Designing a nanobody against a BrnT family toxin

The target is a BrnT family toxin from Pseudomonadota.

Target sequence: MEIEFDSDKRDKTLTERGMDFARAGEVFAGRHFTAEDTREDYSEPRHITVGKLDGRMVVMVWTPRGEARRIISMRKANEREQARYAHRLD

Starting nanobody, numbered sequentially along the chain: ELQLVESGGGLVQAGGSLTVSCAASGFTFSTYGIGWSRQAPGKERELVAYINIFDQIKYEDTVKGRFTISRDNAKNTLYLQMNSLKPEDTAMYYCAREGDTTPTFAYWGQGTQVTVSG

A model of the two together, with the target as the first chain:
């Protein structure tokens, strides 16, 4: 699986949140689940994946690009999300 | 066992209102995207309304402003409040849950019939 991203957005997210898009493959390789992102009417499919990075629950938004997955955003799950979704990642 | 059981369908006059419900069991309700699709005779099934895993909502354009989707996680129940009903809303209404690994509806109820006359 290939990982893509906007390099400027990756650098900004890494600086501001400590989350590196380049490590998304580790999240997909572990226990995770994916749902459709319906927050806006996007011109292309967007997916939300909840998984783990370094043992911490993370939330990623991404879109398919052929054989690759383009990472749009990545953040840590907040406490409510961790409590709500933990059993899906056991 | 995973189950989705719709109820509340019936015959209603144009301009009227109706609420359909979906009782869910066999999974942790609050952690999945879930929604409503409908199928009119001779037509393909179409999305009506959807709540994603973050409780964000999407409506099909022709129902926006008339239909309201909601869920009660304590009761494992999904609702669709339908107002200002039109004859073209006549369809079998299905509750559906997305799959574990793909963001497409993978589990379906038996449906409840909504018929709008006049």
């Amino acid at each position: 699986m290939e990982i893509e991203f906007d390099s400027d957005k990756r650098d900004k997210t890494l600086t501001e949140r400590g989350m590196d898009f380049a490590r998304a493959g580790e999240v997909f390789a572990g226990r995770h689940f994916t749902a459709e992102d319906t927050r806006e009417d996007y011109s292309e499919p967007r997916h939300i994946t909840v998984g783990k990075l370094d043992g911490r629950m993370v939330v990623m938004v991404w879109t398919p690009r052929g054989e690759a997955r383009r990472i749009i955003s990545m953040r840590k799950a907040n406490e409510r999300e961790q409590a709500r979704y933990a059993h899906r990642l056991d | 066992e995973l189950q989705l059981v719709e109820s509340g369908g019936g015959l209603v006059q144009a301009g009227g209102s109706l609420t359909v419900s979906c009782a869910a069991s066999g999974f942790t309700f609050s952690t999945y995207g879930i929604g409503w699709s409908r199928q009119a005779p001779g037509k393909e099934r179409e999305l009506v309304a959807y709540i994603n895993i973050f409780d964000q909502i999407k409506y099909e354009d022709t129902v926006k402003g008339r239909f309201t989707i909601s869920r009660d996680n304590a009761k494992n129940t999904l609702y669709l409040q339908m107002n200002s009903l039109k004859p073209e809303d006549t369809a079998m209404y299905y509750c559906a849950r997305e799959g574990d690994t793909t963001p497409t509806f993978a589990y379906w109820g038996q449906g409840t019939q909504v018929t709008v006359s006049g």

All structures and outcomes here are computed predictions about the interface, not measurements.

1. What happens with lysine in place of Pro103, a binder CDR3 residue that rests against the target's Ala35, Glu36 and His47? The change is predicted to impair binding, so the starting design remains the current lead. The variant cannot be placed reliably on the target, which leaves no new contacts to examine. Perhaps proline's rigid ring supports a loop shape that flexible lysine does not.

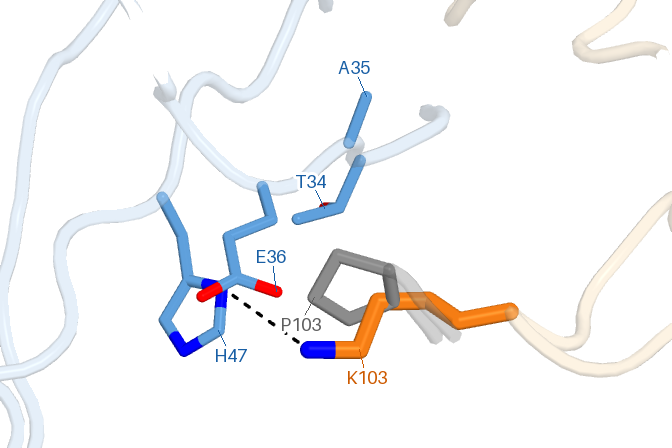
Lysine in place of Pro103 near target Thr34, Ala35, Glu36 and His47, with the old side chain gray, the new one orange and target residues blue. Here and below, any dashes link polar atoms that lie close in one sampled model; the text goes by what most predictions agree on, which may be fewer bonds.

2. The binder's Phe54, in CDR2, lies against target Ile48 and Tyr85; how does isoleucine in place of Phe54 fare? It is expected to hurt, and is dropped. The modelled complex is too uncertain to say what isoleucine touches. Both side chains are hydrophobic, so the size or flat shape of the ring may be what matters.

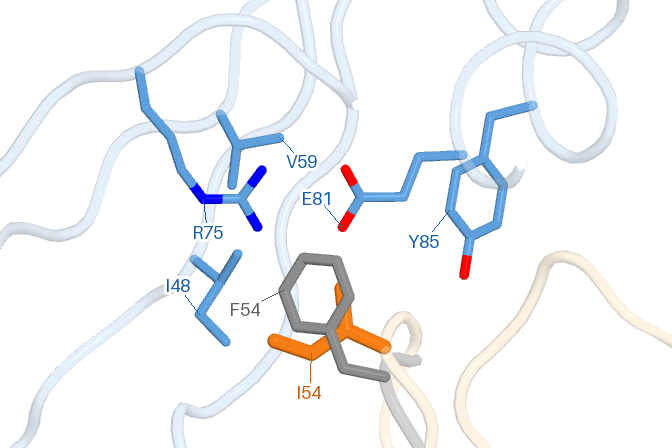
Isoleucine in place of Phe54, with target Ile48, Val59, Arg75, Glu81 and Tyr85.

3. What about leucine in place of Lys58, a CDR2 residue that touches the target's Thr38? This is predicted to impair binding, and lysine stays. Again no dependable arrangement of the two proteins emerges, so contacts cannot explain the result. Leucine offers hydrocarbon without a charged tip, suggesting that lysine's charge or reach is useful.

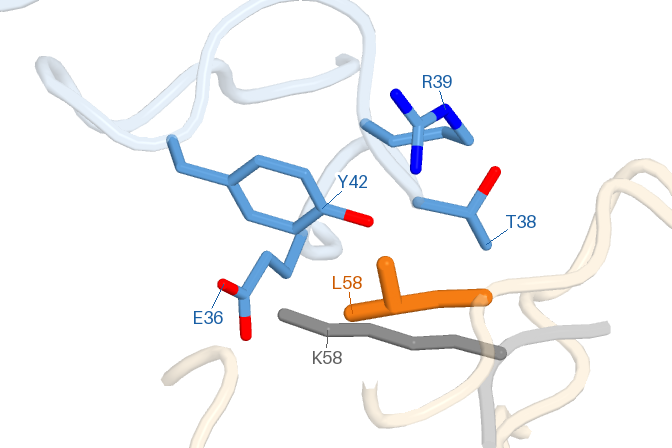
Leucine in place of Lys58, with target Glu36, Thr38, Arg39 and Tyr42.

4. In CDR2, Ile53 contacts target Phe33, Ala35 and Tyr85 and makes a backbone hydrogen bond to Tyr85. What does proline in place of Ile53 do? It is predicted to improve binding greatly, and this design becomes the current lead. Pro53 still lies against Phe33 and Ala35, with backbone hydrogen bonds to target Arg84 and Tyr85. The binder's Phe54 now reaches target Val50, and its Gln56 hydrogen-bonds to the backbone of target Thr38. Proline restricts the backbone, and probably holds CDR2 in a shape that presents its neighbours well.

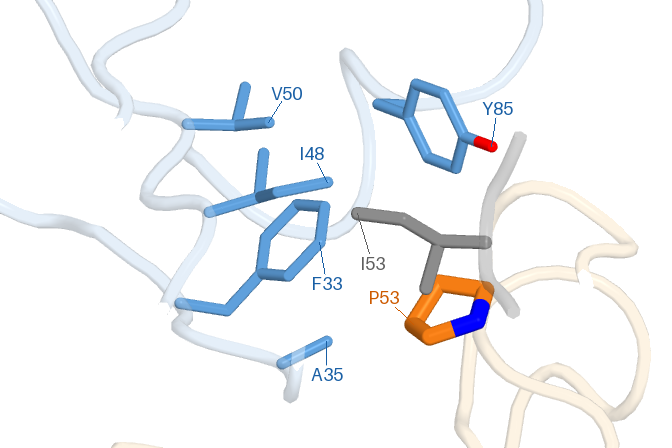
Proline in place of Ile53, with target Phe33, Ala35, Ile48, Val50 and Tyr85.

5. Thr28 in CDR1 touches the target's His87 and hydrogen-bonds to it; what follows from asparagine in place of Thr28? Predicted binding is about the same, and the change is not kept. Asn28 touches His87 without the hydrogen bond, so that bond may be worth little. Elsewhere, binder Phe54 gains contact with target Ala35, while binder Pro103 loses contact with target Glu36.

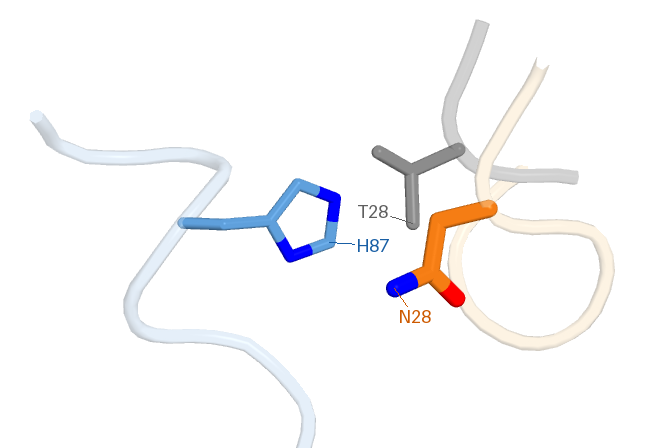
Asparagine in place of Thr28, beside target His87.

6. How does isoleucine in place of Thr28 compare, removing the hydroxyl from this partner of target His87? It too leaves predicted binding essentially unchanged, so threonine stays. Ile28 leans on His87 with no hydrogen bond, and binder Phe54 again picks up target Ala35. Simple contact seems sufficient here, whether the side chain is polar or hydrophobic.

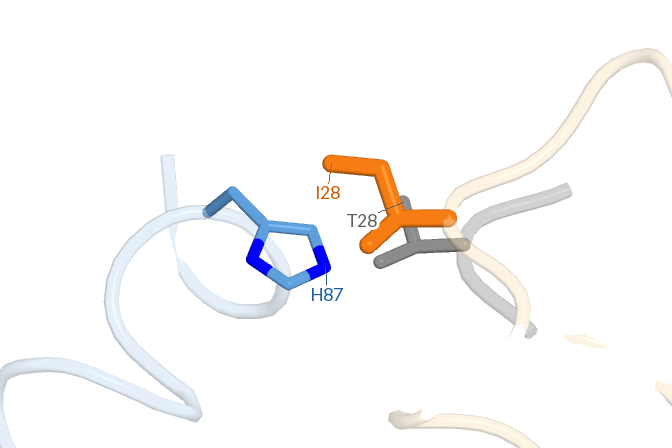
Isoleucine in place of Thr28, beside target His87.

7. Gln56 in CDR2 hydrogen-bonds to the backbone of target Thr38 and lies against target Arg39. What comes of serine in place of Gln56? The change is expected to help, and it joins the current lead. Ser56 simply touches Thr38, giving up both of glutamine's interactions, so the contacts do not explain the gain. Possibly a short side chain is easier to accommodate than a long one that must be held still.

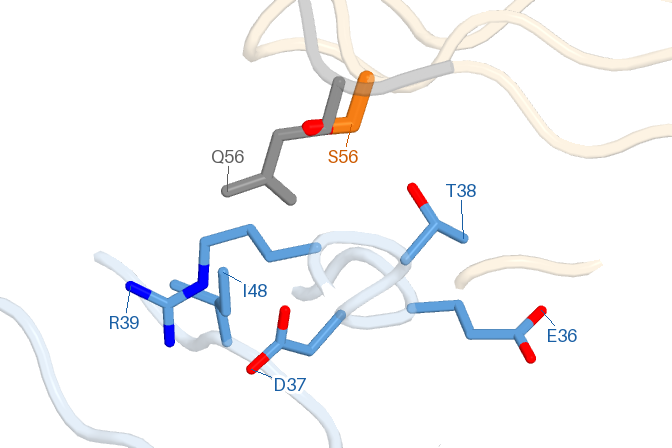
Serine in place of Gln56, with target Glu36, Asp37, Thr38, Arg39 and Ile48.

8. Gly99 in CDR3 has no consistent contact with the target, so what might threonine in place of Gly99 do? It is predicted to improve binding and is carried forward. Thr99 only grazes target Arg88, but binder Asn52 now meets target Ala35 and binder Thr101 meets target His32. Meanwhile the binder's Lys58 and Pro103 ease away from target Thr38 and Thr34, respectively. The benefit is probably indirect, with a branched residue limiting the loop shapes that glycine allows.

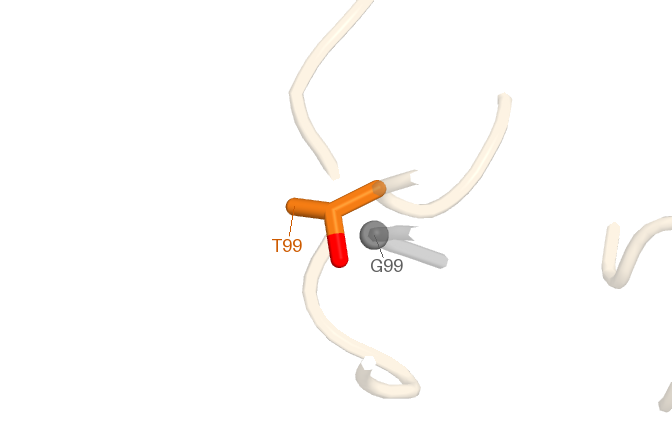
Threonine in place of Gly99, with no target residue near enough to be drawn.

9. Thr31 in CDR1 sits among target Arg84, Tyr85, His87 and Arg88, with a hydrogen bond to His87 and a backbone hydrogen bond to Arg88. How does aspartate in place of Thr31 fare beside these arginines? It is expected to hurt badly, and is discarded. Asp31 keeps both bonds and forms a salt bridge with Arg88, but no longer fits against Arg84 or Tyr85. The binder's Thr28, Ser30 and Tyr32 each lose an interaction, although CDR2 gains contacts with target Thr38. The new charge pair apparently cannot make up for a poorer fit across CDR1.

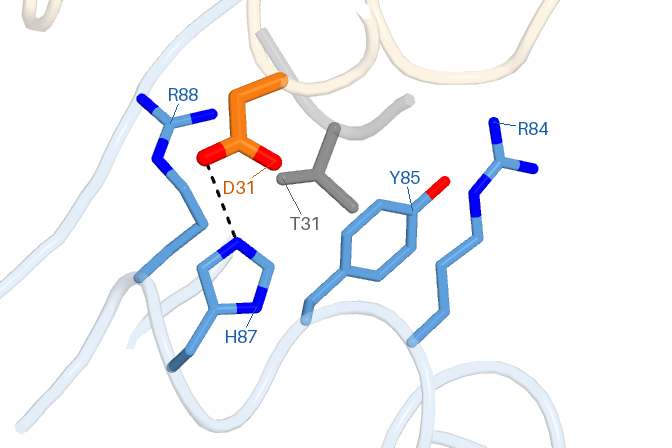
Aspartate in place of Thr31, with target Arg84, Tyr85, His87 and Arg88.

10. In the current lead, Thr28 simply rests on target His87; what is the effect of aspartate in place of Thr28? The change is predicted to impair binding and is left behind. Asp28 hardly reaches His87, and binder Thr101 loses target His32. Since similarly sized asparagine is tolerated, the likely cause is the charge, which favors water over close contact with a protein surface.

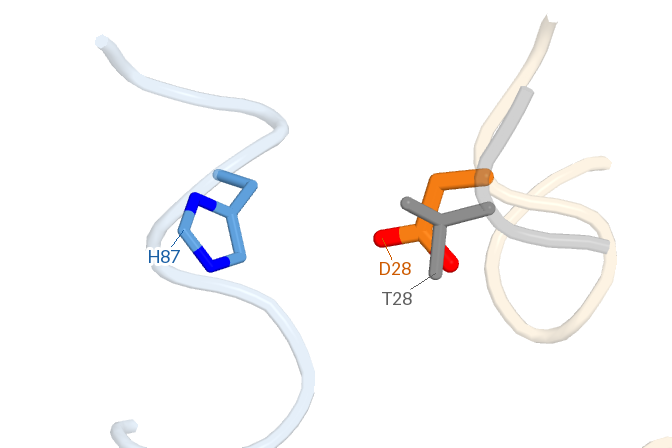
Aspartate in place of Thr28, beside target His87.

11. Tyr32 in CDR1 lies against target Arg88 and hydrogen-bonds to it. What if that arginine is offered aspartate in place of Tyr32? This is predicted to impair binding severely, so tyrosine stays. No trustworthy model of the complex results, and any reason is tentative. An aromatic ring gives arginine a broad surface to lie on, which short aspartate cannot supply despite its complementary charge.

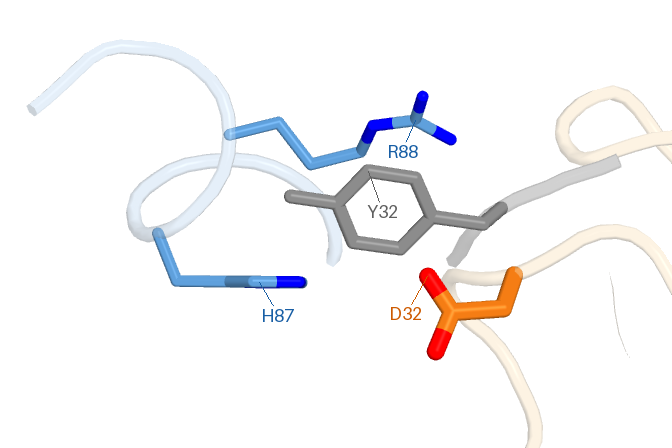
Aspartate in place of Tyr32, with target His87 and Arg88.

12. The binder's Pro53 touches target Phe33 and Ala35 and has a backbone hydrogen bond to target Tyr85; what happens with tryptophan in place of Pro53? It is expected to hurt, and proline is retained. Trp53 spreads over target Phe33, Thr34, Ala35, Ile48, Val50 and Tyr85 and hydrogen-bonds to the Thr34 backbone. However, binder Thr31 and Tyr32 each lose an interaction with target Arg88, and binder Phe54 trades Phe33 for target Asp37 and Arg39. The bulky ring seems to win its contacts at its neighbours' expense.

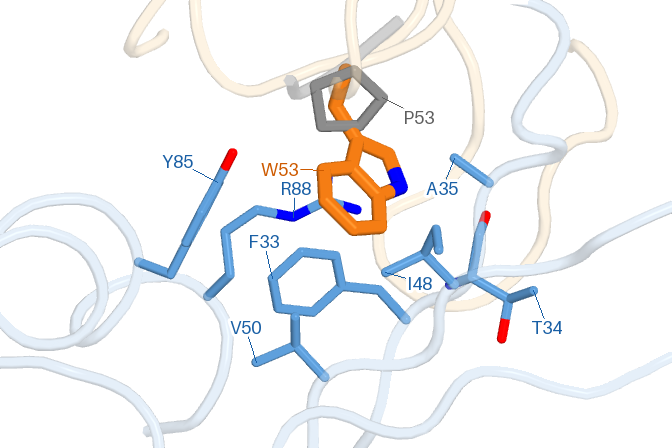
Tryptophan in place of Pro53, with target Phe33, Thr34, Ala35, Ile48, Val50, Tyr85 and Arg88.

13. By now the binder's Phe54 contacts target Phe33, Ala35, Ile48, Val50 and Tyr85. How does this patch receive tryptophan in place of Phe54? The change is predicted to impair binding sharply, and the current lead stands. Trp54 hydrogen-bonds to target Glu81 but leaves Phe33 and Ala35. Binder Tyr50 gains contacts, while binder Thr31, Asn52 and Pro53 lose some. Taken with the isoleucine trial, this suggests a site that matches phenylalanine better than a smaller or larger hydrophobic group.

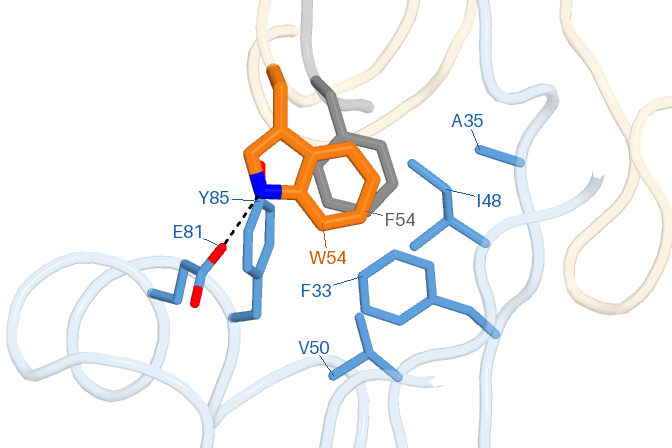
Tryptophan in place of Phe54, with target Phe33, Ala35, Ile48, Val50, Glu81 and Tyr85.

14. Lys58 of the current lead forms a salt bridge with target Glu36; what does alanine in place of Lys58 bring? It is expected to hurt a great deal, and is not adopted. The binder shifts on the target, putting Ala58 against target Arg80, and binder Asn52 and Thr101 lose target Ala35 and His32, respectively. As leucine also fares poorly here, the long, positive side chain may help orient the binder.

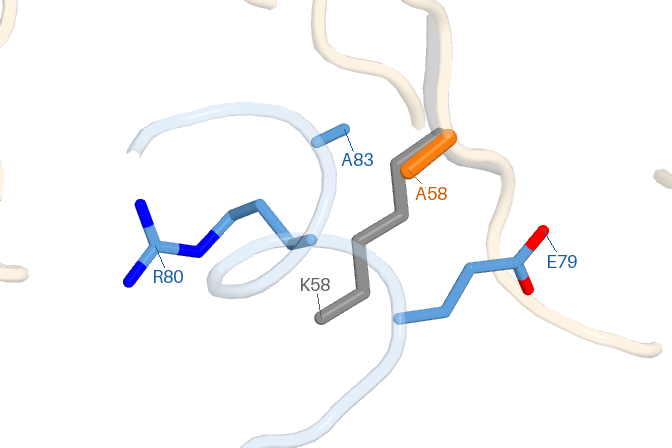
Alanine in place of Lys58, with the old binder laid onto the new pose and target Glu79, Arg80 and Ala83 drawn.

15. With Ser56 and Thr99 now in the binder, what does asparagine in place of Thr28 do at the contact with target His87? Predicted binding again stays about level, and threonine is kept. Asn28 touches His87 as threonine does, which probably explains why the two are interchangeable in both backgrounds.

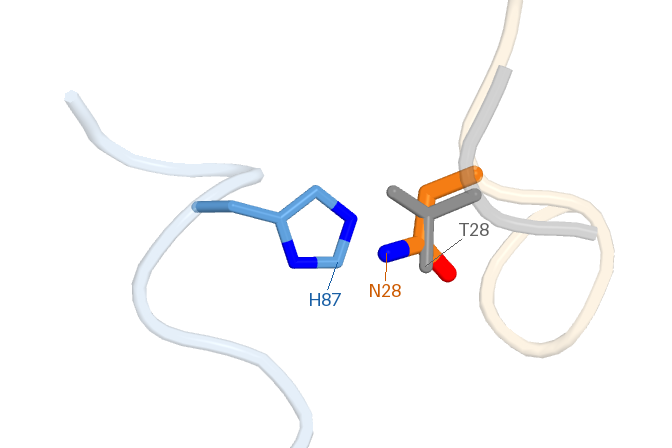
Asparagine in place of Thr28, next to target His87.

16. The binder's Pro103 now only brushes target Thr34, so what should we expect from glutamate in place of Pro103? It is predicted to impair binding strongly, and is rejected. Glu103 brings its negative charge close to target Glu36, where repulsion is likely. Yet positive lysine is also unfavorable in the starting design, so losing proline's constraint on the loop may contribute in both trials.

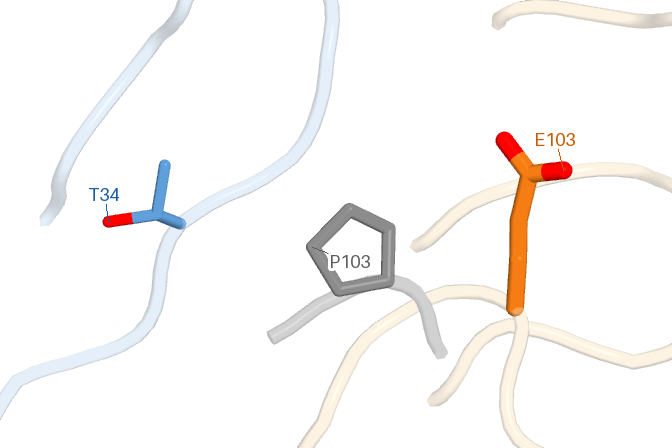
Glutamate in place of Pro103, beside target Thr34.

17. Ser56 of the binder makes only glancing contact with target Thr38. What happens with glutamine in place of Ser56, now that binder Thr99 is present? The reversal is expected to hurt, so serine stays. Gln56 recovers its hydrogen bond to the Thr38 backbone and its contact with target Arg39, and binder Lys58 touches Thr38 again, but binder Thr101 loses target His32. The shorter residue is favored in both backgrounds, perhaps because it lets the rest of the interface settle better.

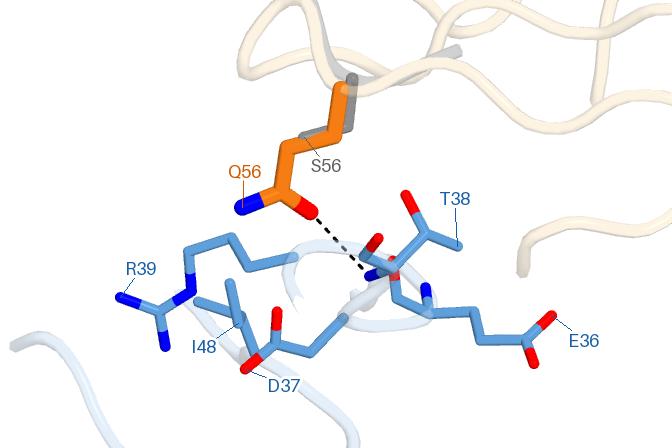
Glutamine in place of Ser56, with target Glu36, Asp37, Thr38, Arg39 and Ile48.

18. Ser30 in CDR1 makes a backbone hydrogen bond to target Arg84; what comes of aspartate in place of Ser30? The change is predicted to impair binding and is not kept. Asp30 makes the same bond and forms no salt bridge, so the contacts leave the result unexplained. One possibility is the cost of bringing a charge to the interface without a partner.

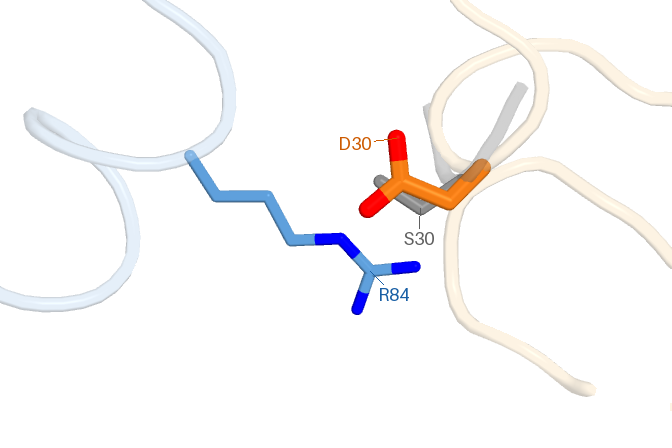
Aspartate in place of Ser30, beside target Arg84.

The best design overall carries proline in place of Ile53, serine in place of Gln56 and threonine in place of Gly99. Together these changes are predicted to improve binding greatly over the start, and the interface is modelled with confidence.

Final nanobody: ELQLVESGGGLVQAGGSLTVSCAASGFTFSTYGIGWSRQAPGKERELVAYINPFDSIKYEDTVKGRFTISRDNAKNTLYLQMNSLKPEDTAMYYCARETDTTPTFAYWGQGTQVTVSG

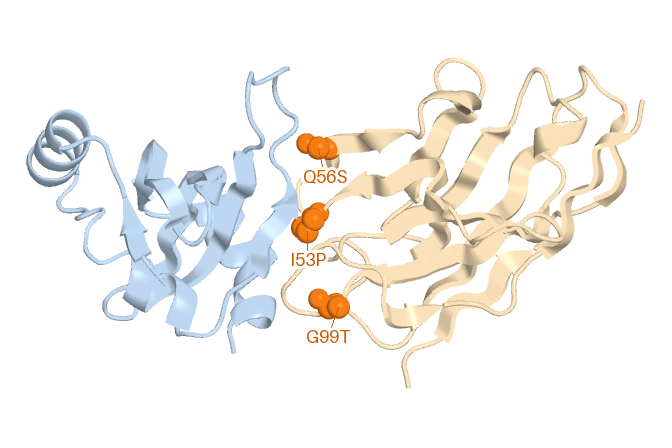
The whole final complex, with the target pale blue, the binder pale orange and the side chains that differ from the start as orange spheres.

What, then, does this target want from a binder? Against its largely hydrophobic patch of Phe33, Ala35, Ile48, Val50 and Tyr85, the predictions favor a compact, rigid proline at binder position 53 and phenylalanine at 54. Along the target's helical Arg84, Tyr85, His87 and Arg88, they favor a neutral CDR1, with small, polar Ser30 and Thr31 and aromatic Tyr32. Binder position 28 accepts threonine, asparagine or isoleucine about equally.

Around these contacts, the predictions favor the binder's positive Lys58, which pairs with target Glu36, a short serine at 56, and Thr99 and Pro103, which probably shape CDR3. The final model also has binder Asn52 hydrogen-bonded to the backbone of target Glu36, binder Asp55 paired with target Arg84, and binder Asp100 and Thr101 making backbone hydrogen bonds to target Arg88 and Thr34, though no trial changes those residues.

The predictions disfavor aspartate at binder positions 28, 30, 31 and 32, however inviting the target's arginines look. They also disfavor tryptophan at 53 or 54, isoleucine at 54, leucine or alanine at 58, and either charge at 103. On this surface, they favor side chains that preserve the fit of their neighbours over those that merely add contacts of their own.